Side-chain changes in a minibinder against RlpA

The starting design was a helical minibinder of 93 residues, modelled against the bacterial protein RlpA, a probable endolytic peptidoglycan transglycosylase.

Target sequence: MIRLLLLPLLLSAPVVAESRLLRVVDGAASWYGPGFYGRRTASGETLRQGTMTAAHRTLPFGTRVRVTNLTNGKTVVVRINDRGPHRQHRVIDLAQGAATELKMISDGEVPVRLEVLP

Starting design: MTYEEKMKKLLKKFLKALEKAIDKYSGEKKKEFKKVLKEEKKKGKDRLKEAKDFKLDKKGFLVQLENAFLAAVGADPDLDKFADEFLEKYLKE

Here is the predicted structure of the unmutated complex.
């Protein structure tokens, strides 16, 4: 009885397993320009400038990602609510609020490290 | 050269190079890309205002121009290659 309960707990700890398999991806990031705001994201949310949200090709909507700007060491946590980027070398496109926090607005594109959070 | 003059010149070069890249397509895809290019040309003043307002450097401006066009037409491997080559040409290797 007790051993069977431990087995379900281990199986029901996919959250812990996902934490131990935390993905780290390096790549390029850009940000959504002003012409995009007011449109709906792929998740159905309205894209707003101040949000800490981002586009990713495959991560489930709602996934939290820590983004580090490798040129300056600044970090931000974003929530995936959209699909993209369109460019092959990019791994994420940020809403303007997140890009502002990373100090990357003028550069347009920076090298980043993505850390997928549980 | 002033910031505004520099960015105007860069915009003109980008649109001209993009038009040449689109000319290599045929059929309905070429028609669609030319239609989107025509619309992006009309937005030139808005793109320059955005560059000034956000204080974009040369790379930042090119990235935003590429993003706007590709968002309208979608992913395309030859346009992706064009964007990489144009960016490298005007920003150095």
């Amino acid at each position: 009885m007790i051993r069977l309960l431990l087995l379900p707990l281990l199986l029901s700890a996919p959250v812990v397993a996902e934490s131990r398999l935390l993905r780290v991806v390096d790549g390029a990031a850009s940000w959504y320009g002003p012409g995009f705001y007011g449109r709906r994201t792929a998740s159905g949310e309205t894209l707003r400038q101040g949000t800490m949200t981002a586009a990713h090709r495959t991560l489930p909507f709602g996934t939290r990602v820590r983004v580090t700007n490798l040129t300056n060491g600044k970090t931000v946590v974003v929530r995936i609510n959209d699909r993209g980027p369109h460019r092959q070398h990019r791994v994420i496109d940020l809403a303007q609020g997140a890009a502002t926090e990373l100090k990357m607005i003028s550069d347009g594109e920076v090298p980043v490290r993505l850390e997928v959070l549980p | 050269m002033t910031y505004e003059e520099k960015m105007k010149k860069l915009l003109k070069k980008f649109l001209k190079a993009l038009e040449k890249a689109i000319d290599k397509y045929s059929g309905e895809k070429k028609k669609e890309f030319k239609k989107v290019l025509k619309e992006e040309k009309k937005k030139g003043k808005d793109r320059l205002k955005e560059a000034k307002d956000f204080k974009l450097d040369k790379k930042g401006f090119l990235v935003q121009l590429e993003n706007a066009f590709l968002a309208a037409v979608g992913a395309d491997p030859d346009l992706d290659k064009f964007a990489d080559e144009f960016l490298e040409k005007y920003l150095k290797e």

All structures and outcomes here were predicted by computation, and none was checked by experiment.

The binder's third helix ran through the middle of the interface. There Q64 hydrogen-bonded to the backbone of target W31 and G33, and N67 to target S30 and R90. On one side, F54 of helix 2 rested against target W31, P34, Q96 and I105, and the following loop met target I105 and S106. On the other, E66 of helix 3 joined D80 and D84 of helix 4 in salt bridges to target R87.

Each variant was compared with the parent sequence, meaning the best design up to that point. Residues belong to the binder unless marked as the target's.

1. A83F enlarged a helix 4 alanine that lay against target R87. With this mutation, binding was predicted to strengthen, and the variant became the parent sequence. F83 still met target R87, while E66 gained a salt bridge to target R90 and L70 reached target H86. The ring probably covered more of the arginine than a methyl group could.

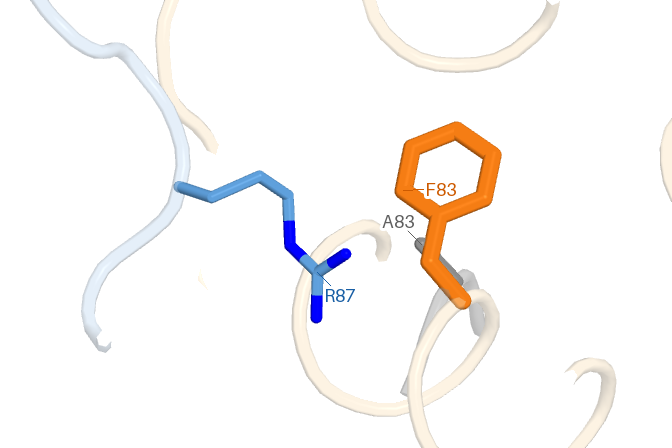
A83F beside target R87, with the old side chain in gray, the new one in orange and the target in blue. The close-ups each come from a single predicted structure, whose polar contacts are dashed; a bond that most other predictions lack is treated as absent in the text.

2. F33Y added a hydroxyl to a helix 2 phenylalanine that had no lasting contact with the target. Computed binding was essentially unchanged, and the parent sequence stood. Y33 made no steady contact either, which likely explained the indifference, although D80 shifted its packing from target Q88 to R87.

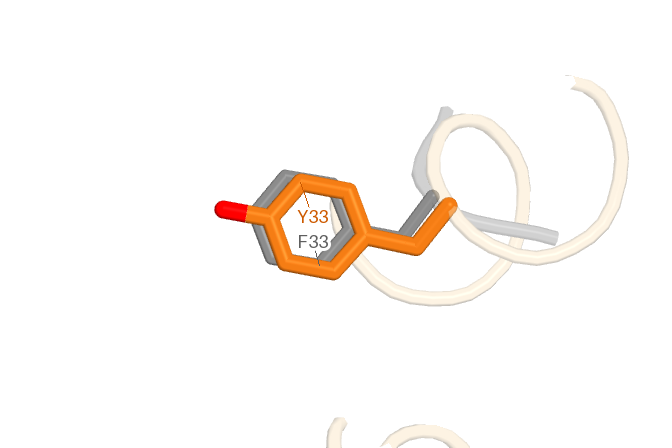
F33Y, with no target residue near enough to be drawn.

3. N67D put a charge on the helix 3 position that hydrogen-bonded to target S30 and R90. The variant was predicted to bind worse and was set aside. D67 formed a salt bridge with target R90, but the bond to target S30 disappeared, as did the packing of Q64 against target W31. The new charge pair apparently did not repay these losses.

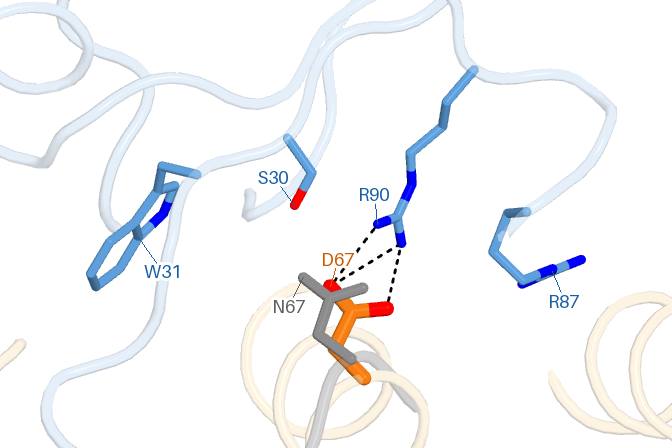
N67D among target S30, W31, R87 and R90.

4. N67Y replaced the same asparagine, the partner of target S30 and R90, with a large aromatic residue. On this prediction, binding would be about the same, so N67 stayed. The tyrosine lay against target Y32, F36 and D93 and hydrogen-bonded to that aspartate. One set of contacts seemed to have been traded for another of similar worth.

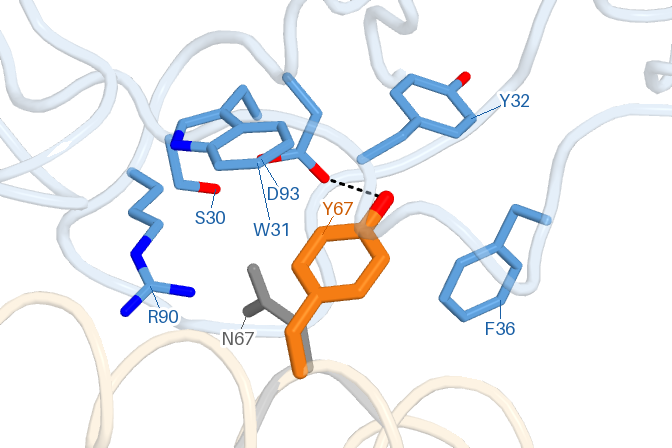
N67Y with target S30, W31, Y32, F36, R90 and D93.

5. F83D/D84R changed two helix 4 neighbors of target R87, the ring lying against it and an acid paired with it. Binding was expected to weaken greatly, and neither mutation was kept. No reliable bound arrangement emerged, so there were no new contacts to read. Losing the ring and setting arginine near arginine could both have hurt, but their effects were not separated.

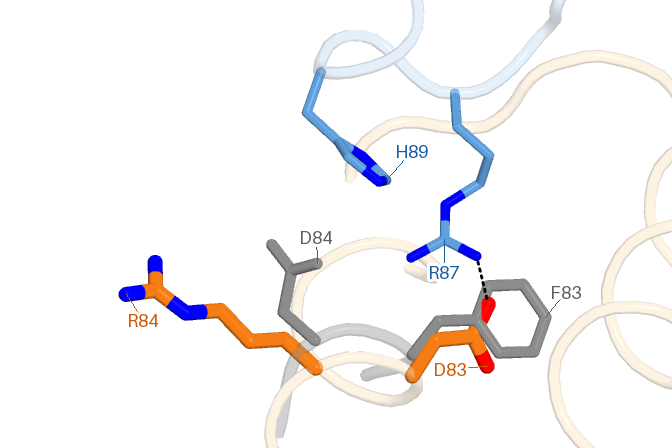
F83D/D84R near target R87 and H89.

6. G74N gave a side chain to a loop glycine that only grazed target H86. The computed change was a decrease in binding, and glycine was retained. N74 found no steady partner, L70 and A75 lost contact with target H86, and D80 lost its hydrogen bond to the backbone of target Q88. Glycine may have allowed a loop shape that positioned these neighbors.

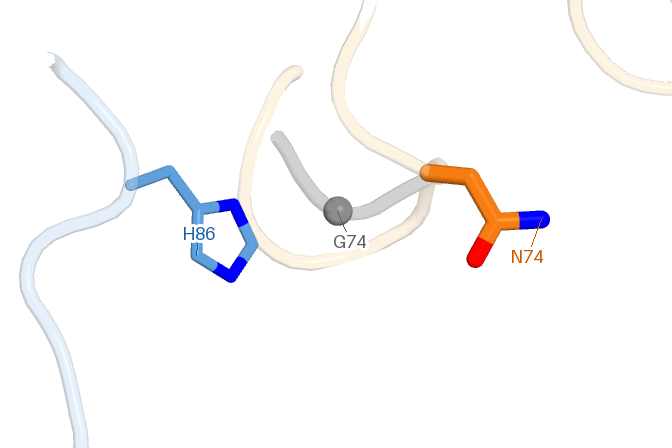
G74N beside target H86.

7. F83E exchanged the ring resting on target R87 for an acid. In the model this variant bound worse, and F83 remained. E83 both touched target R87 and formed a salt bridge with it, while D80 gained packing there but lost a backbone hydrogen bond. With several acids already around this arginine, a broad nonpolar face was perhaps worth more at position 83 than another charge.

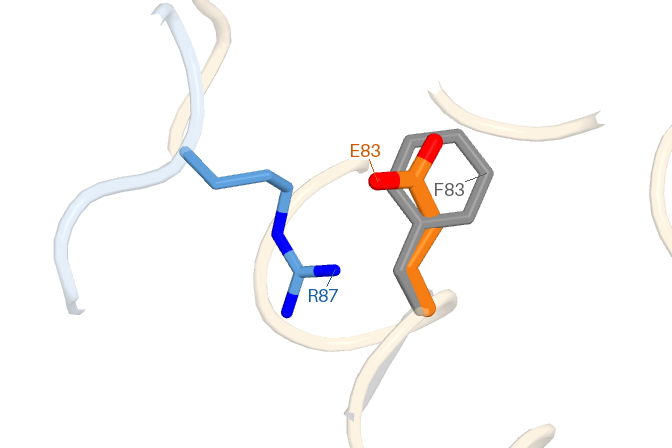
F83E beside target R87.

8. G60Y placed a bulky ring on a helix 3 glycine whose backbone hydrogen-bonded to that of target D107. The prediction was for far weaker binding, and the mutation was dropped. The binder could not be placed on the target with confidence. The two backbones had probably approached too closely to leave room for tyrosine.

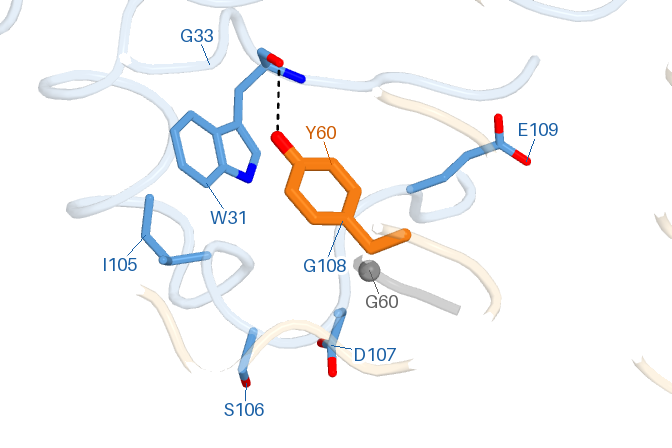
G60Y with target W31, G33 and the stretch from I105 to E109.

9. L56I altered the branching of a loop leucine that leaned on target I105. With isoleucine in place, binding was predicted to weaken, so leucine stayed. I56 touched target W31 instead of I105, and D80 gained packing against target R87. Since both side chains are hydrophobic and equal in size, shape was the likely cause.

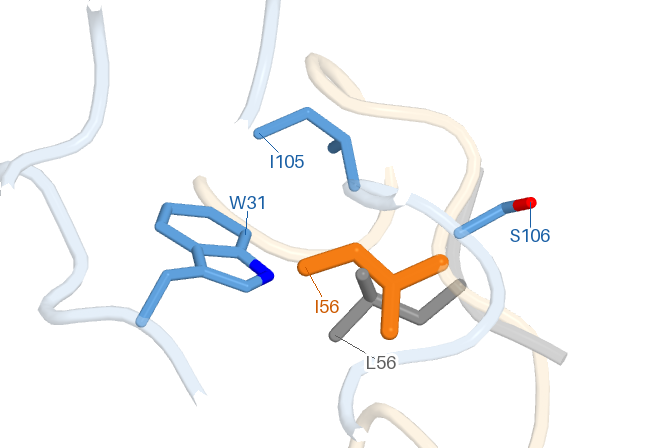
L56I near target W31, I105 and S106.

10. Q64W/N67T replaced two amides on helix 3. Q64 had lain against target W31 and bonded to the backbone of target W31 and G33, while N67 had bonded to target S30 and R90. Computed binding fell steeply, and the pair was discarded. W64 rested on target G33 and P34 without the backbone bonds, T67 kept only the bond to target R90, and E66 sat near the like charge of target E109. Lost hydrogen bonds plausibly mattered, though neither mutation could be blamed alone.

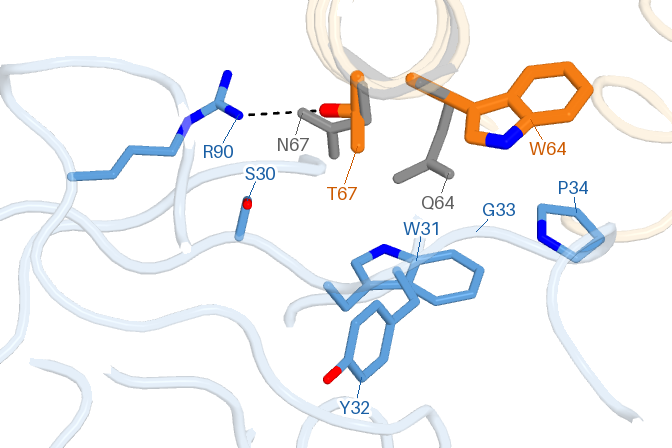
Q64W/N67T with target S30 through P34 and R90.

11. F14Y/L87E changed one residue in helix 1 and one in helix 4, neither in steady contact with the target. The variant was predicted to bind better, and both mutations entered the parent sequence. Y14 still had no steady partner, whereas binder E87 formed a salt bridge with target R87, despite lying near target E109. K59 exchanged its hydrogen bond to the backbone of target E109 for a salt bridge. The new charge pairs offered a likely explanation, but neither mutation was tried separately.

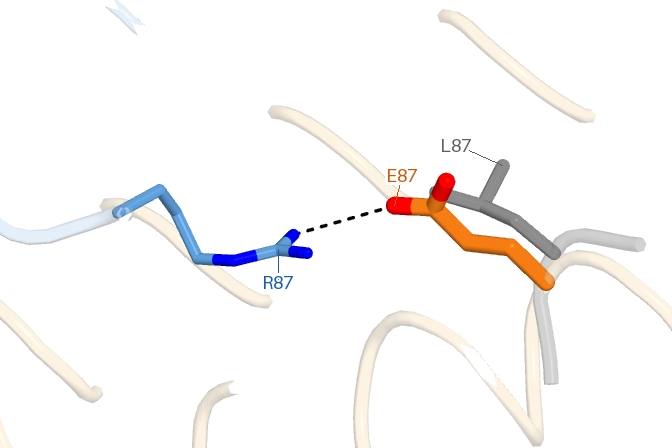
The binder mutation L87E beside target R87.

12. D57S removed a loop charge that sat close to target D107, at a residue sharing a backbone hydrogen bond with target S106. On this prediction, binding would be stronger, and serine was carried forward. S57 kept that bond and added further hydrogen bonding to target S106, which the backbone of K55 now reached too. Relief of repulsion between the aspartates probably helped, and the added bonds may have contributed.

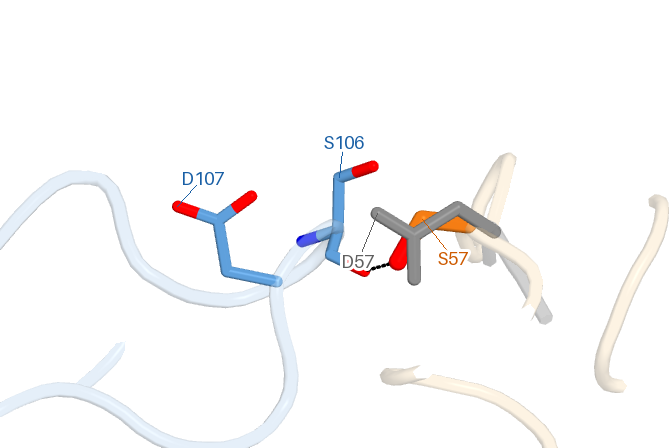
D57S beside target S106 and D107.

13. K59Y/G60L replaced the lysine that touched and paired with target E109, along with the glycine bonded to the backbone of target D107. Binding was expected to weaken sharply, and the parent sequence was left alone. The model gave no trustworthy placement of the binder. Crowding at position 60 would agree with G60Y, although the loss of the lysine's salt bridge could also have counted.

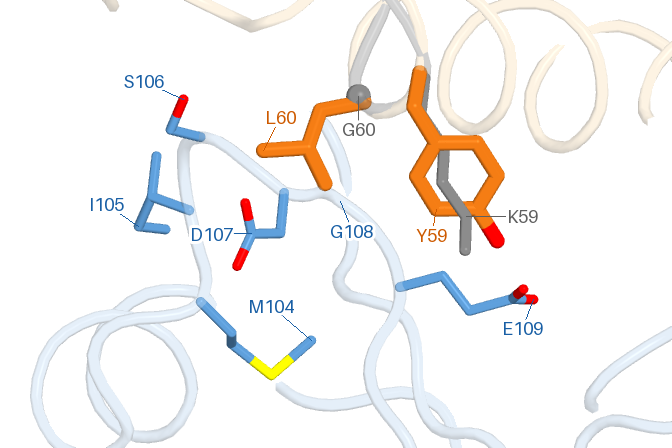
K59Y/G60L laid onto the pose of the parent sequence, beside target M104 through E109.

14. S57K put a positive charge in place of the serine that hydrogen-bonded to target S106. The calculation showed no appreciable change in binding, and S57 stayed. K57 preserved the bond between backbones and formed a salt bridge with target D107, but the additional bonds from positions 55 and 57 to target S106 were lost. The tie suggested that avoiding a negative charge mattered more here than the particular polar contact.

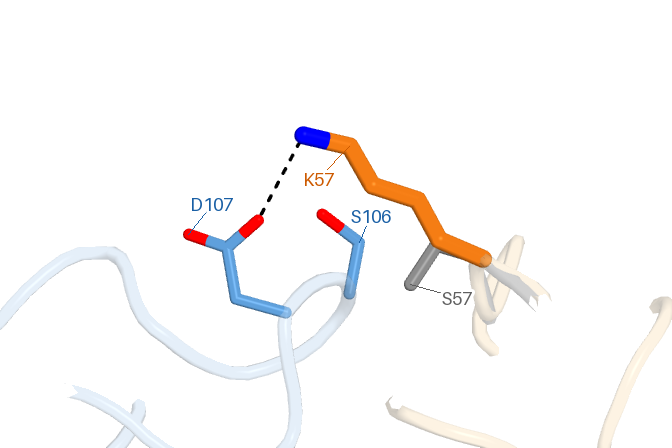
S57K beside target S106 and D107.

15. A75T introduced a hydroxyl at a loop alanine resting against target H86. The variant was modelled as binding about equally well and was not adopted. T75 hydrogen-bonded to target H86, and N67 gained a bond to the backbone of target W31. Polar groups give up bonds to water on entering an interface, which may have cancelled the gain.

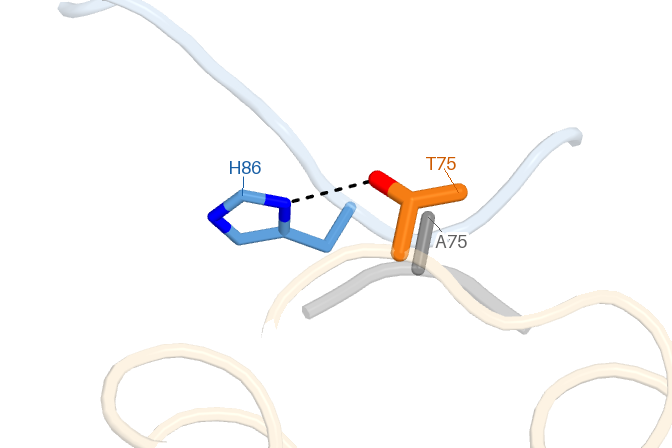
A75T beside target H86.

16. F54Y added a hydroxyl to the helix 2 ring nestled among target W31, P34, Q96 and I105. Predicted binding was little different, and phenylalanine was kept. Y54 preserved all of that packing and added a hydrogen bond to target Q96. The ring common to both residues appeared to do most of the work.

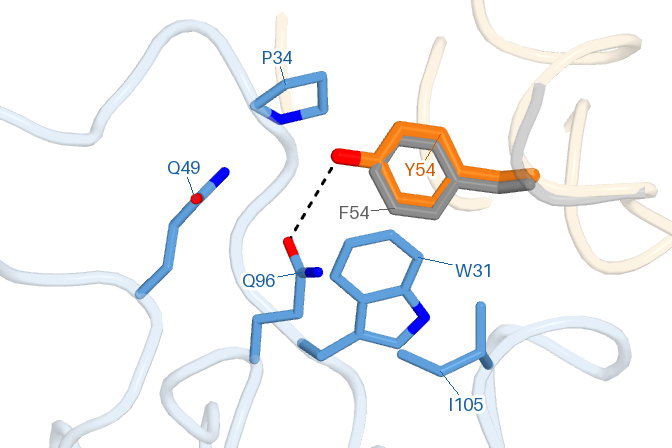
F54Y among target W31, P34, Q49, Q96 and I105.

17. L70K made a charged residue of the helix 3 leucine lying across target H86 and R87. With this mutation, binding was predicted to weaken greatly, and leucine remained. K70 lost that packing and brought its positive charge near target R87. Also lost were the bond from N67 to target S30, the contact of A75 with target H86 and the bond from D80 to the backbone of target Q88. Repulsion and lost packing probably unsettled the wider interface.

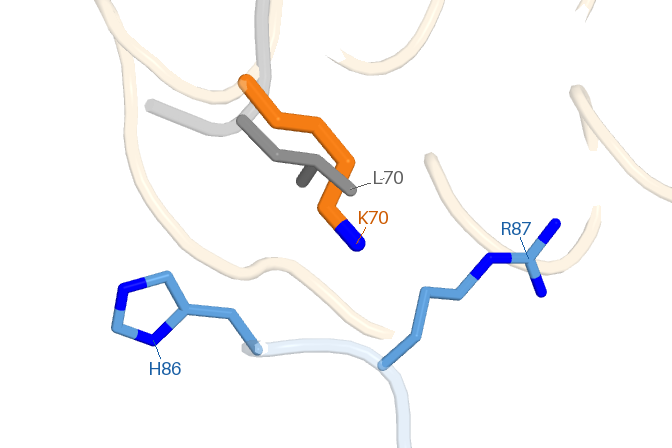
L70K beside target H86 and R87.

18. L56G/L70F removed the side chain touching target I105 and enlarged the one against target H86 and R87. Computed binding decreased, and the pair was not retained. G56 merely brushed target S106, while F70 kept the leucine's partners. A75 lost contact with target H86, and N67 gained a bond to the backbone of target W31. Losing the contact with target I105 would fit the L56I result, but the larger ring could have shared responsibility.

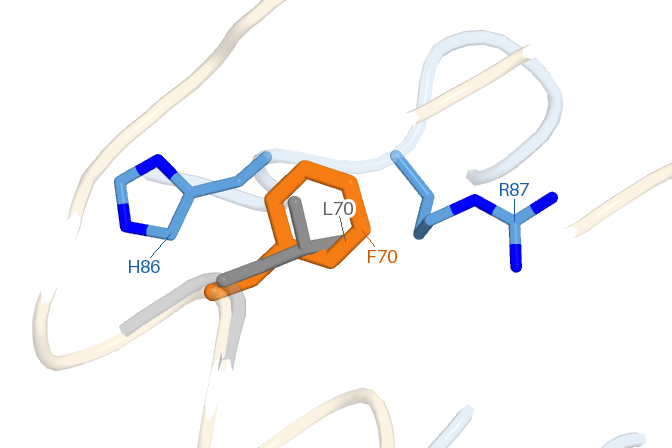
L70F beside target H86 and R87.

The best design overall carried F14Y/D57S/A83F/L87E. It was predicted to bind far better than the starting design, and its interface was modelled with confidence.

Final design: MTYEEKMKKLLKKYLKALEKAIDKYSGEKKKEFKKVLKEEKKKGKDRLKEAKDFKLSKKGFLVQLENAFLAAVGADPDLDKFFDEFEEKYLKE

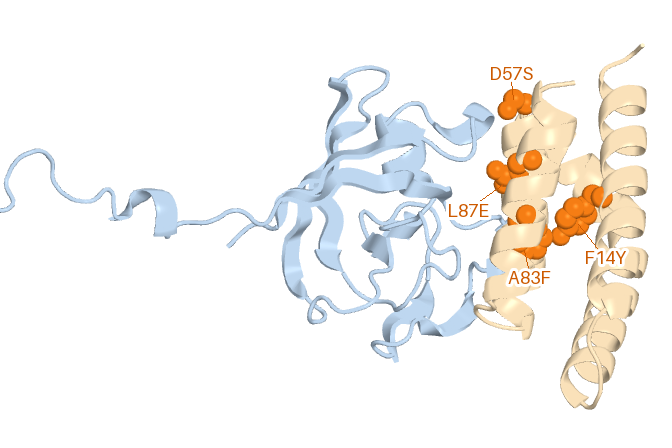
The whole final complex, with the target in pale blue, the binder in pale orange and the side chains that differ from the start as orange spheres.

Taken together, the predictions favored a binder that surrounded target R87 with both acids and nonpolar surface. E66, D80, D84 and E87 supplied the charge, while L70 and an aromatic ring at 83 supplied the packing. In the middle of the site, they favored glutamine at 64 for bonding to the target backbone and asparagine at 67 for target S30 and R90, with tyrosine a comparable alternative at 67. Toward target I105 through D107, they favored an aromatic ring at 54, leucine at 56, serine or lysine at 57 and glycine at 60. Glycine also suited the loop at 74.

The changes to avoid, on these predictions, were bulk at 60, positive charge beside target R87, acids at 57, 67 or 83, and loss of the leucine against target I105. Extra hydrogen bonds at 54 and 75 were tolerated but brought no clear gain in predicted binding.